Trying substitutions in a nanobody against a Maribacter DUF1508 protein

The target, a DUF1508 domain-containing protein from Maribacter (possibly one domain of it): MIKINKKEGGSFQFMLKSNNGKTLLESITFTSENELDKTLKDIKALKDSNGKFFERRTNTDGKFLVELKNSFGKIIGSSGLYSSEAGMENGILNISNSIDKVTKLDRQ

The starting nanobody: QVQLVESGGGLVQAEGSLRLSCLVSGDRFRIGLLGWYRQAPGKQREFVARISPLDTIDYADSVRGRFTISKDNSKKTLYLQMGSLQPEDTAVYYCRLEAFGSYWGQGTQVTVSS

Structure prediction before any mutation:
């Protein structure tokens, strides 16, 4: 599911969460809810058209992560760190499933 | 390690112009929400302008039309072009980066004389 947070100061961020509430991915910070909504629509459309919407990365500590990218190739979100490639691949599946589901907005 | 360093502040006459710069070290410049904030004596720090990683720009109503925010990704530098300055614009100006954490510069003083 997708949780949208209005941050102190009026900026916005979304998180992709697992069914048990674990944060799978945290977005960049957006200036407005409109910018966030357009970005979500873009990533959903990109995924639905079988476009590349993410990239696998390894950080300097040898940990694995996933970056979401928009249709222009800009980074719009990053997963937590995984200690194994298998963990990251499971994370990608869960992130993909979260994007596929009907948006469930949980504003805080 | 992210560090932000403002420069370009100073004393300027009313109706004058100044350009502030904020040099950002580290690798979060391209993915960060970048902004300018200011704090006048005895007042709370207030939002001035911000630019997202997707190049969406937002201004406080008090500066819209007078100030222009921009950035140069190759130089990792955020700019604020301030025009039509008034004494009410006198403040310490801070740059901010928000990218999986919030980072602030030490500030630069802008003083607008009447």
């Amino acid at each position: 599911m997708i949780k949208i947070n209005k941050k102190e100061g009026g900026s916005f961020q979304f998180m992709l969460k697992s069914n048990n509430g674990k944060t799978l991915l945290e977005s960049i910070t957006f200036t407005s809810e409109n910018e966030l909504d357009k970005t979500l629509k873009d990533i959903k459309a990109l995924k639905d058209s079988n476009g590349k919407f993410f990239e696998r990365r390894t950080n300097t500590d040898g940990k694995f992560l996933v970056e979401l990218k928009n249709s222009f190739g800009k980074i719009i979100g990053s997963s937590g760190l995984y200690s194994s490639e298998a963990g990251m691949e499971n994370g990608i599946l869960n992130i993909s499933n979260s994007i596929d589901k009907v948006t469930k907005l949980d504003r805080q | 390690q992210v560090q932000l360093v403002e420069s370009g502040g100073g004393l300027v006459q009313a109706e004058g112009s100044l350009r502030l710069s904020c040099l950002v070290s580290g690798d979060r410049f391209r993915i960060g929400l970048l902004g300018w904030y200011r704090q006048a004596p005895g007042k709370q720090r207030e939002f001035v302008a911000r630019i997202s990683p997707l190049d969406t720009i937002d201004y406080a109503d008090s500066v819209r039309g007078r100030f222009t925010i921009s950035k140069d990704n190759s130089k990792k530098t955020l700019y604020l072009q301030m025009g039509s300055l008034q004494p009410e614009d006198t403040a310490v100006y801070y740059c901010r980066l928000e990218a999986f954490g919030s980072y602030w510069g030490q500030g630069t003083q802008v003083t607008v004389s009447s």

The site lay largely on the target's strands and loops, around I28, T29, F30 and T31, with K7, E26, K74, I75 and the helical E35 nearby. The nanobody reached it with all three binding loops: I31 and L33 in CDR1, several residues from R50 to T56 in CDR2, and E98 and F100 in CDR3. Numbering is sequential along each chain and follows no antibody scheme.

Every structure and binding outcome here was computed, and none was measured in an experiment. Each trial was compared with the parent, the best design up to that point.

The first trial was L33I, and its predicted effect was strongly negative. L33, in CDR1, had rested against target T29, but the variant could not be placed on the target with confidence. Isoleucine matches leucine in size yet branches closer to the backbone, so shape may have mattered here.

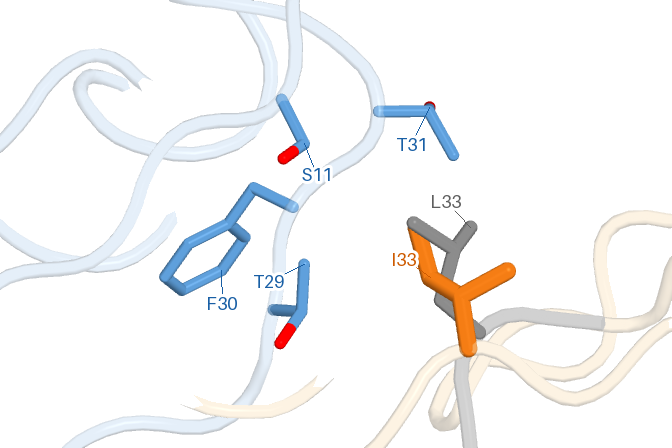
L33I near target S11, T29, F30 and T31, with the old side chain in gray, the new one in orange and target residues in blue. Throughout, dashed lines are the polar contacts of just the one model drawn; the description keeps to bonds found in a majority of the models.

R28K and D58E came next, and the modelled interaction got weaker. Neither arginine nor lysine at CDR1 position 28 held a steady contact, while the longer E58 in CDR2 just grazed target T31. Both substitutions preserved charge, and the contacts did not explain the decline.

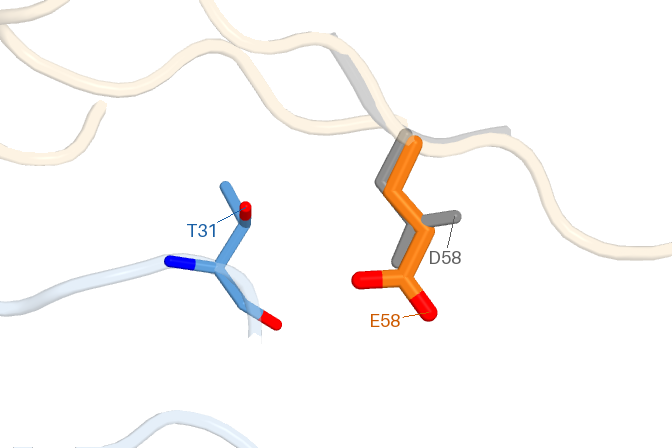
D58E beside target T31.

T56S was predicted to impair binding severely. In CDR2, T56 had both hydrogen-bonded to target E35 and pressed against it, whereas the serine variant had no reliable docked structure. Serine keeps the hydroxyl, so the missing methyl group probably helped to fill space or orient that bond.

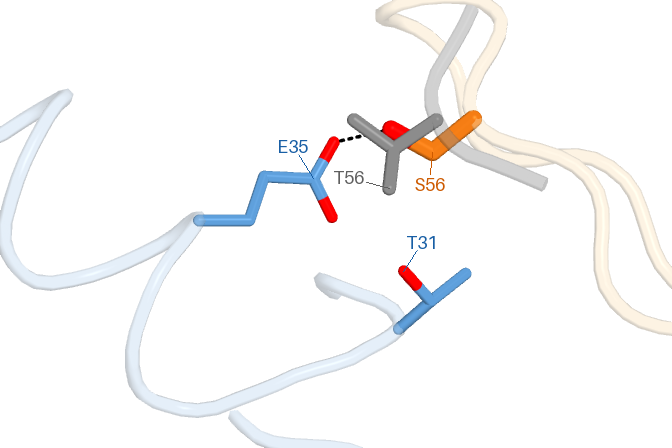
T56S with target T31 and E35.

For P53A with D58E, the predicted effect was positive. P53, in CDR2, had lain against target I28, and alanine only brushed I28 and K74. E58 again grazed target T31. These light contacts explained little. Removing proline may have let the loop settle differently, but neither substitution was tested alone. Both were carried into the new parent.

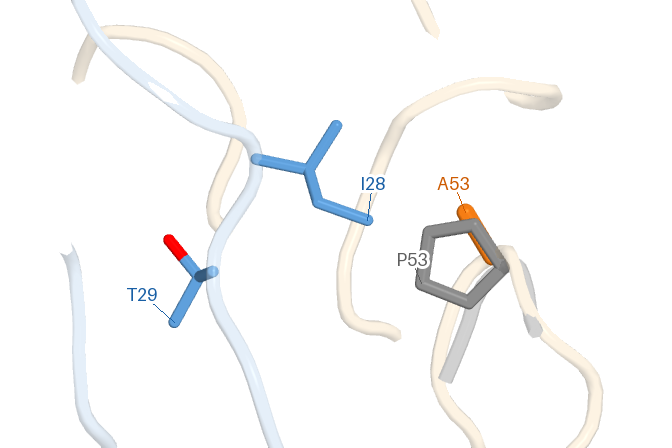
P53A near target I28 and T29.

With S52T and D55N, the modelled interaction became much weaker. These CDR2 positions had supplied a hydrogen bond to target E35 and a salt bridge to target K74, respectively, and no dependable binding arrangement emerged for the variant. Asparagine cannot form that salt bridge and threonine may have crowded the loop, so either could have been responsible.

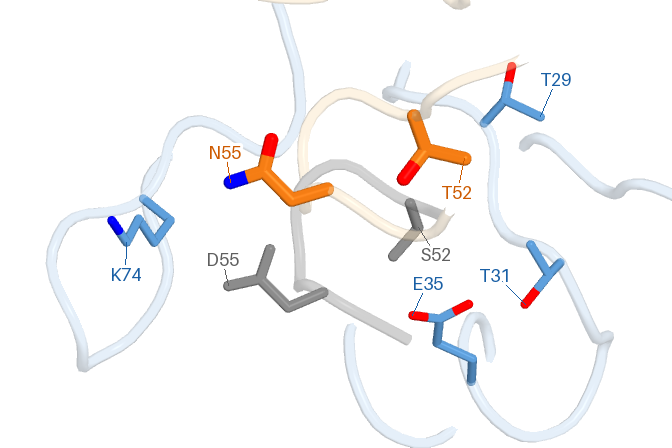
S52T and D55N among target T29, T31, E35 and K74.

L54F was predicted to impair binding. Like leucine, the ring nestled among target I28, F30, E35 and K74, but its surroundings shifted. Binder R50 and S52 gained contacts with target T31, and the A53 backbone bonded to target K74. Meanwhile D55 lost its salt bridge, I31 left target I75, and T56 stopped packing against target E35. The larger side chain seemed to fit at its neighbours' expense.

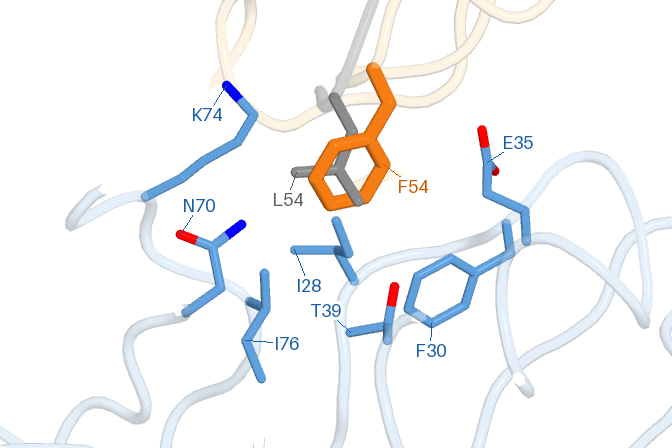
L54F surrounded by target I28, F30, E35, T39, N70, K74 and I76.

G101Y, in CDR3, made the modelled interaction stronger. Neither glycine nor tyrosine touched the target steadily, so the benefit was presumably indirect, perhaps from restricting a flexible backbone. In CDR1, R28 gained a salt bridge to target E26 and R30 gained one to target E67, although R30 also approached the like-charged target R57. Binder S52 lost its bond to target E35, and F100 stopped packing against target E26 and S78. Y101 was kept in the new parent.

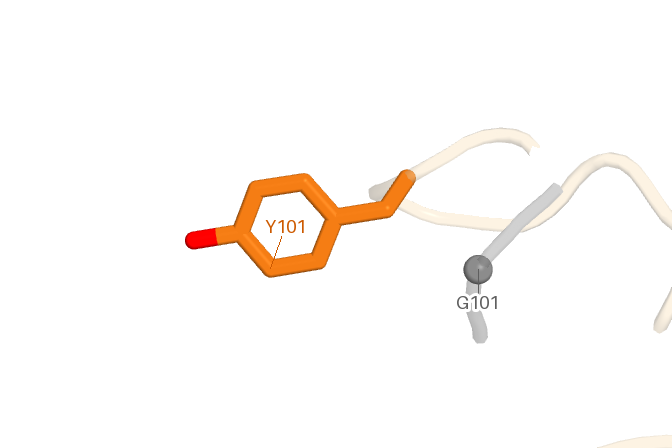
G101Y, with no target residue close enough to be drawn.

The predicted effect of I31V with T56N was strongly negative. Binder I31 had touched target E26, I28 and I75 and made a backbone-to-backbone hydrogen bond with T29. The shorter valine retained only I28 and I75. N56 still bonded to target E35 but lacked threonine's contact with target T31, and the F100 backbone lost its bond to target E26. Both positions gave something up, so the cost could not be assigned to one.

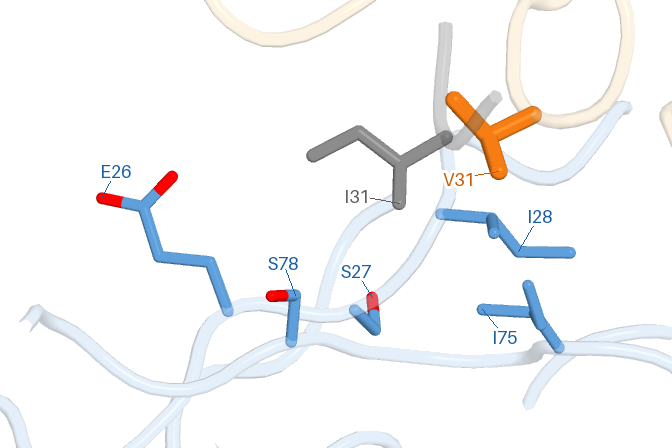
I31V with target E26, S27, I28, I75 and S78.

L33F made the modelled interaction far weaker. The ring reached target S11 and T31 as well as T29, and binder D27 and R28 found new hydrogen bonds. However, binder I31 and R50 lost their bonds to the target backbone at T29 and T31, and L54 left target K74. The extra bulk may have nudged the chains out of alignment.

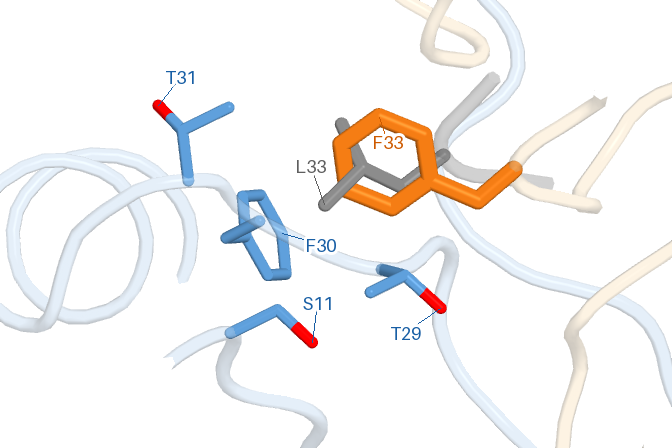
L33F beside target S11, T29, F30 and T31.

Together, L33R and D55E were predicted to impair binding greatly. The parent had used these positions to contact target T29 and K74, and the variant found no convincing placement. Arginine put a long, charged side chain where a hydrophobic one had been, while glutamate kept its charge but changed its reach. Their effects could not be separated.

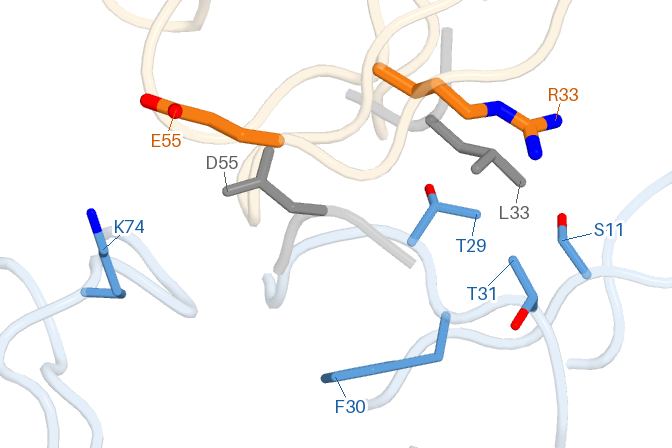
L33R and D55E with target S11, T29, F30, T31 and K74.

A53V with E58K left the modelled interaction about the same. Valine leaned on target I28 as alanine did in the parent, and lysine made only glancing contact with target T31, where glutamate had packed. Binder S52 regained its bond to target E35 while L54 left target F30. Position 58 apparently did not require a negative charge. The parent was retained.

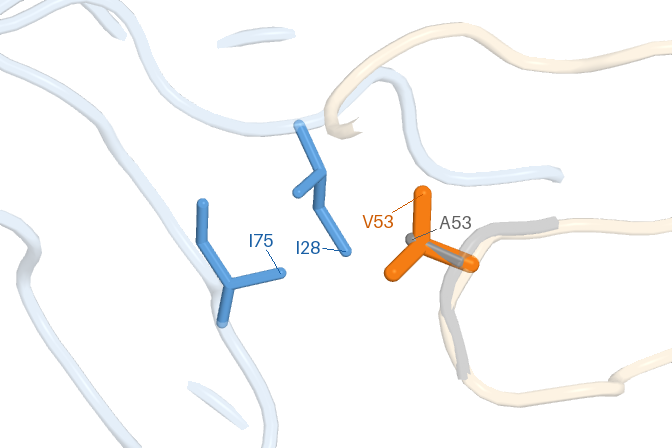
A53V near target I28 and I75.

For R50A with A99H, the predicted effect was large and negative. Alanine could not replace the hydrogen bond from R50, in CDR2, to the backbone of target T31. In CDR3, H99 bonded to target E26, but the backbone bond from A99 to target K7 disappeared. Binder I31 and F100 also lost contacts with target E26. One new bond was probably a poor exchange for these losses, whichever substitution mattered more.

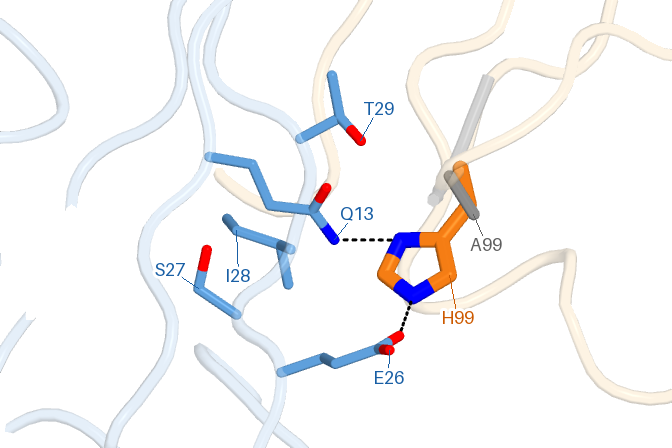
A99H with target Q13, E26, S27, I28 and T29.

A99L and F100L were predicted to leave binding essentially unchanged. Both CDR3 leucines kept their backbone bonds to target K7, and L100 still lay against target M15, though its backbone bond to target E26 was gone. Because much of this contact ran through the main chain, the side chains probably had some freedom. Neither was carried forward.

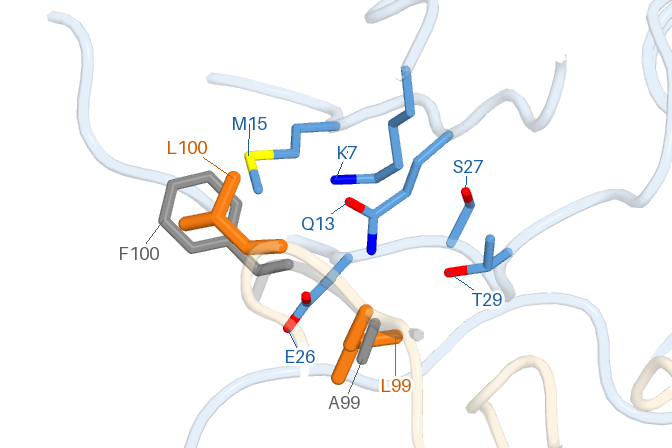
A99L and F100L near target K7, Q13, M15, E26, S27 and T29.

L33I was tried again on the current parent, and the modelled interaction got weaker. This time isoleucine was seen against target T29, like leucine. But binder R50 lost its bond to the backbone of target T31, T56 left that same residue, and L54 left target K74. Moving the branch point seemed to disturb neighbouring CDR2.

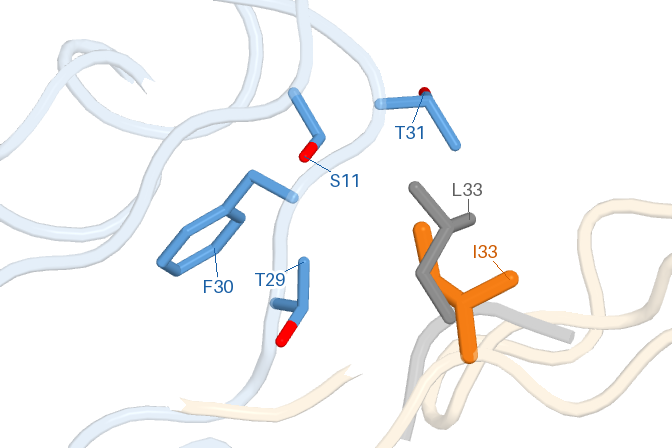
L33I in the later parent, with target S11, T29, F30 and T31.

S52H with E98W had a strongly negative predicted effect. Histidine packed against target T31, which serine had only skimmed. In CDR3, E98 had touched target K7 and T29 and hydrogen-bonded to S11 and, through its backbone, to T29. Tryptophan lay against K7 and E8 with neither bond. Binder I31 and R50 also lost their bonds to the target backbone, suggesting that one or both rings were too bulky.

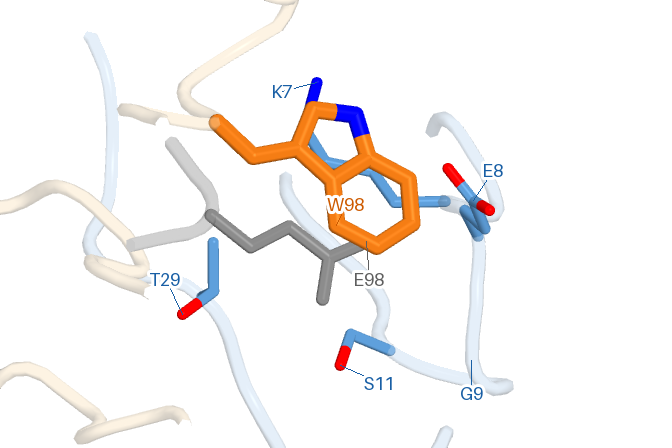
E98W with target K7, E8, G9, S11 and T29.

A53M weakened the modelled interaction sharply. Alanine had sat against target I28, and the methionine variant yielded no trustworthy complex. Since proline and valine had also been accommodated, this position seemed to have room for compact side chains but not a long one.

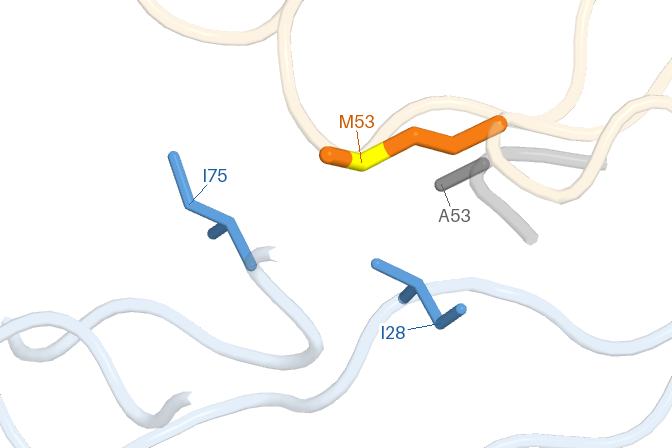
A53M beside target I28 and I75.

L54V with F100L was predicted to impair binding badly. Valine reached only target I28, giving up leucine's contacts with F30, E35 and K74. L100 kept a backbone bond to target E26 but lost K7 and M15, and binder R50 lost its bond to target T31. F100L had been tolerated alongside A99L, which made the shortened residue 54 the likelier cause, though it was not tested alone.

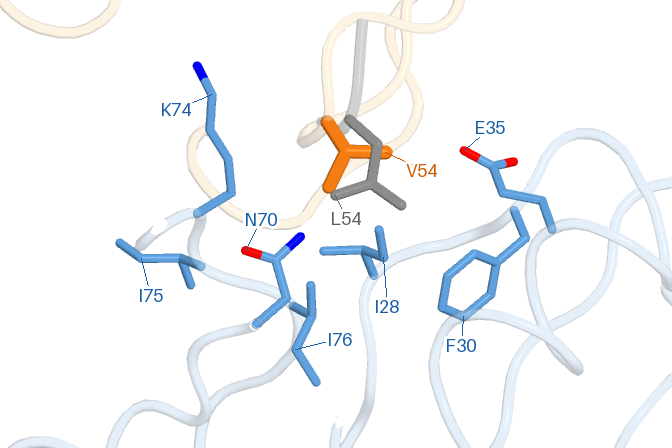
L54V among target I28, F30, E35, N70, K74, I75 and I76.

With I31W and E98D, the predicted effect was heavily negative. Tryptophan kept target I28 and I75 and spread to G77 and S78, but lost E26 and the backbone bond with T29. D98 retained both of glutamate's hydrogen bonds and formed a salt bridge with target K7, although it no longer packed against T29. Binder R30 moved away from its partner, target E67, and from the positive R57 and K69. The large ring may have displaced CDR1, but the shorter acid could also have contributed.

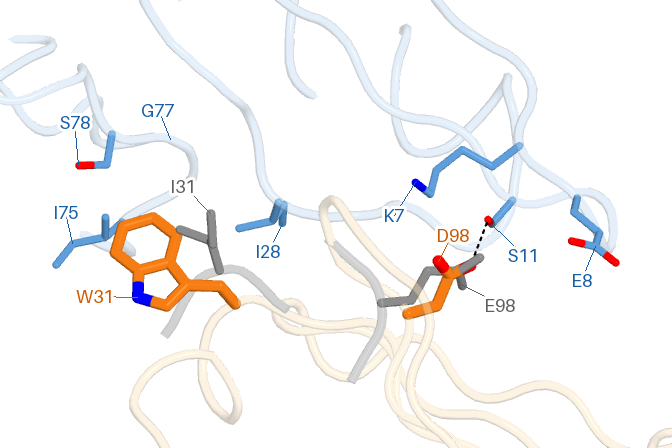
I31W and E98D with target K7, E8, S11, I28, I75, G77 and S78.

L33V made the modelled interaction much weaker. Valine touched target F30 and T31 in addition to T29, yet binder I31 lost its contacts with target E26 and I75. As with isoleucine and phenylalanine, residue 33 stayed on the target while contacts elsewhere gave way, suggesting that leucine's shape helped position the surrounding loops.

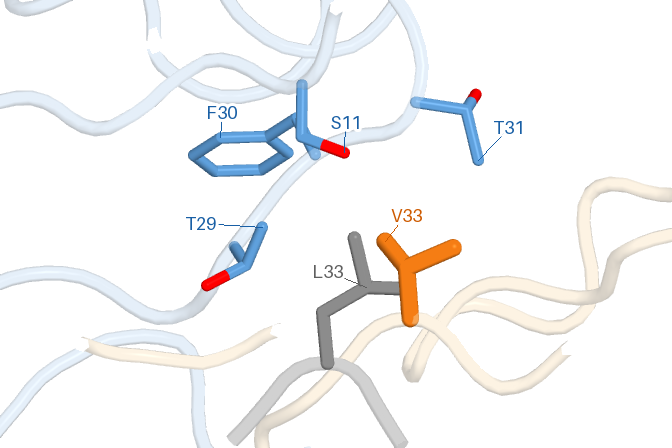
L33V with target S11, T29, F30 and T31.

The best design overall carried P53A, D58E and G101Y. It was predicted to bind far better than the start, with moderate confidence in its modelled interface.

Its sequence: QVQLVESGGGLVQAEGSLRLSCLVSGDRFRIGLLGWYRQAPGKQREFVARISALDTIEYADSVRGRFTISKDNSKKTLYLQMGSLQPEDTAVYYCRLEAFYSYWGQGTQVTVSS

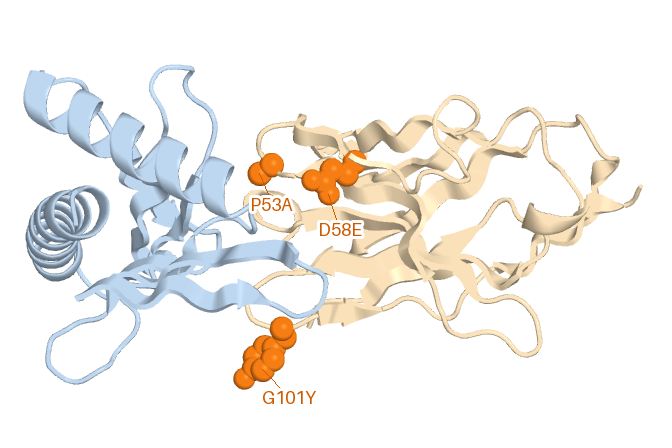
The whole final complex, with the target in pale blue, the binder in pale orange and the side chains that differ from the start as orange spheres.

Against this target, the predictions favored a closely fitted hydrophobic centre: binder L33 on target T29, I31 across target E26, I28 and I75, and L54 among target I28, F30, E35 and K74. Designs with larger or smaller residues at these positions fared worse, as did those with isoleucine at 33. Around that centre they favored keeping polar partners: T56 for target E35, D55 for target K74, R50 for the backbone of target T31, and E98 for target S11 beside K7. Of these four, only T56 was changed in isolation.

The predictions also favored a compact residue at binder position 53 and tyrosine over glycine at 101, which came with salt bridges from R28 and R30 to target E26 and E67. Position 58 tolerated a charge reversal in one paired trial, and 99 and 100 accepted leucines with their backbone bonds to target K7 intact. The changes to avoid were a long side chain at 53, serine at 56, and added bulk that gained local contacts while breaking hydrogen bonds to the target backbone at T29 and T31.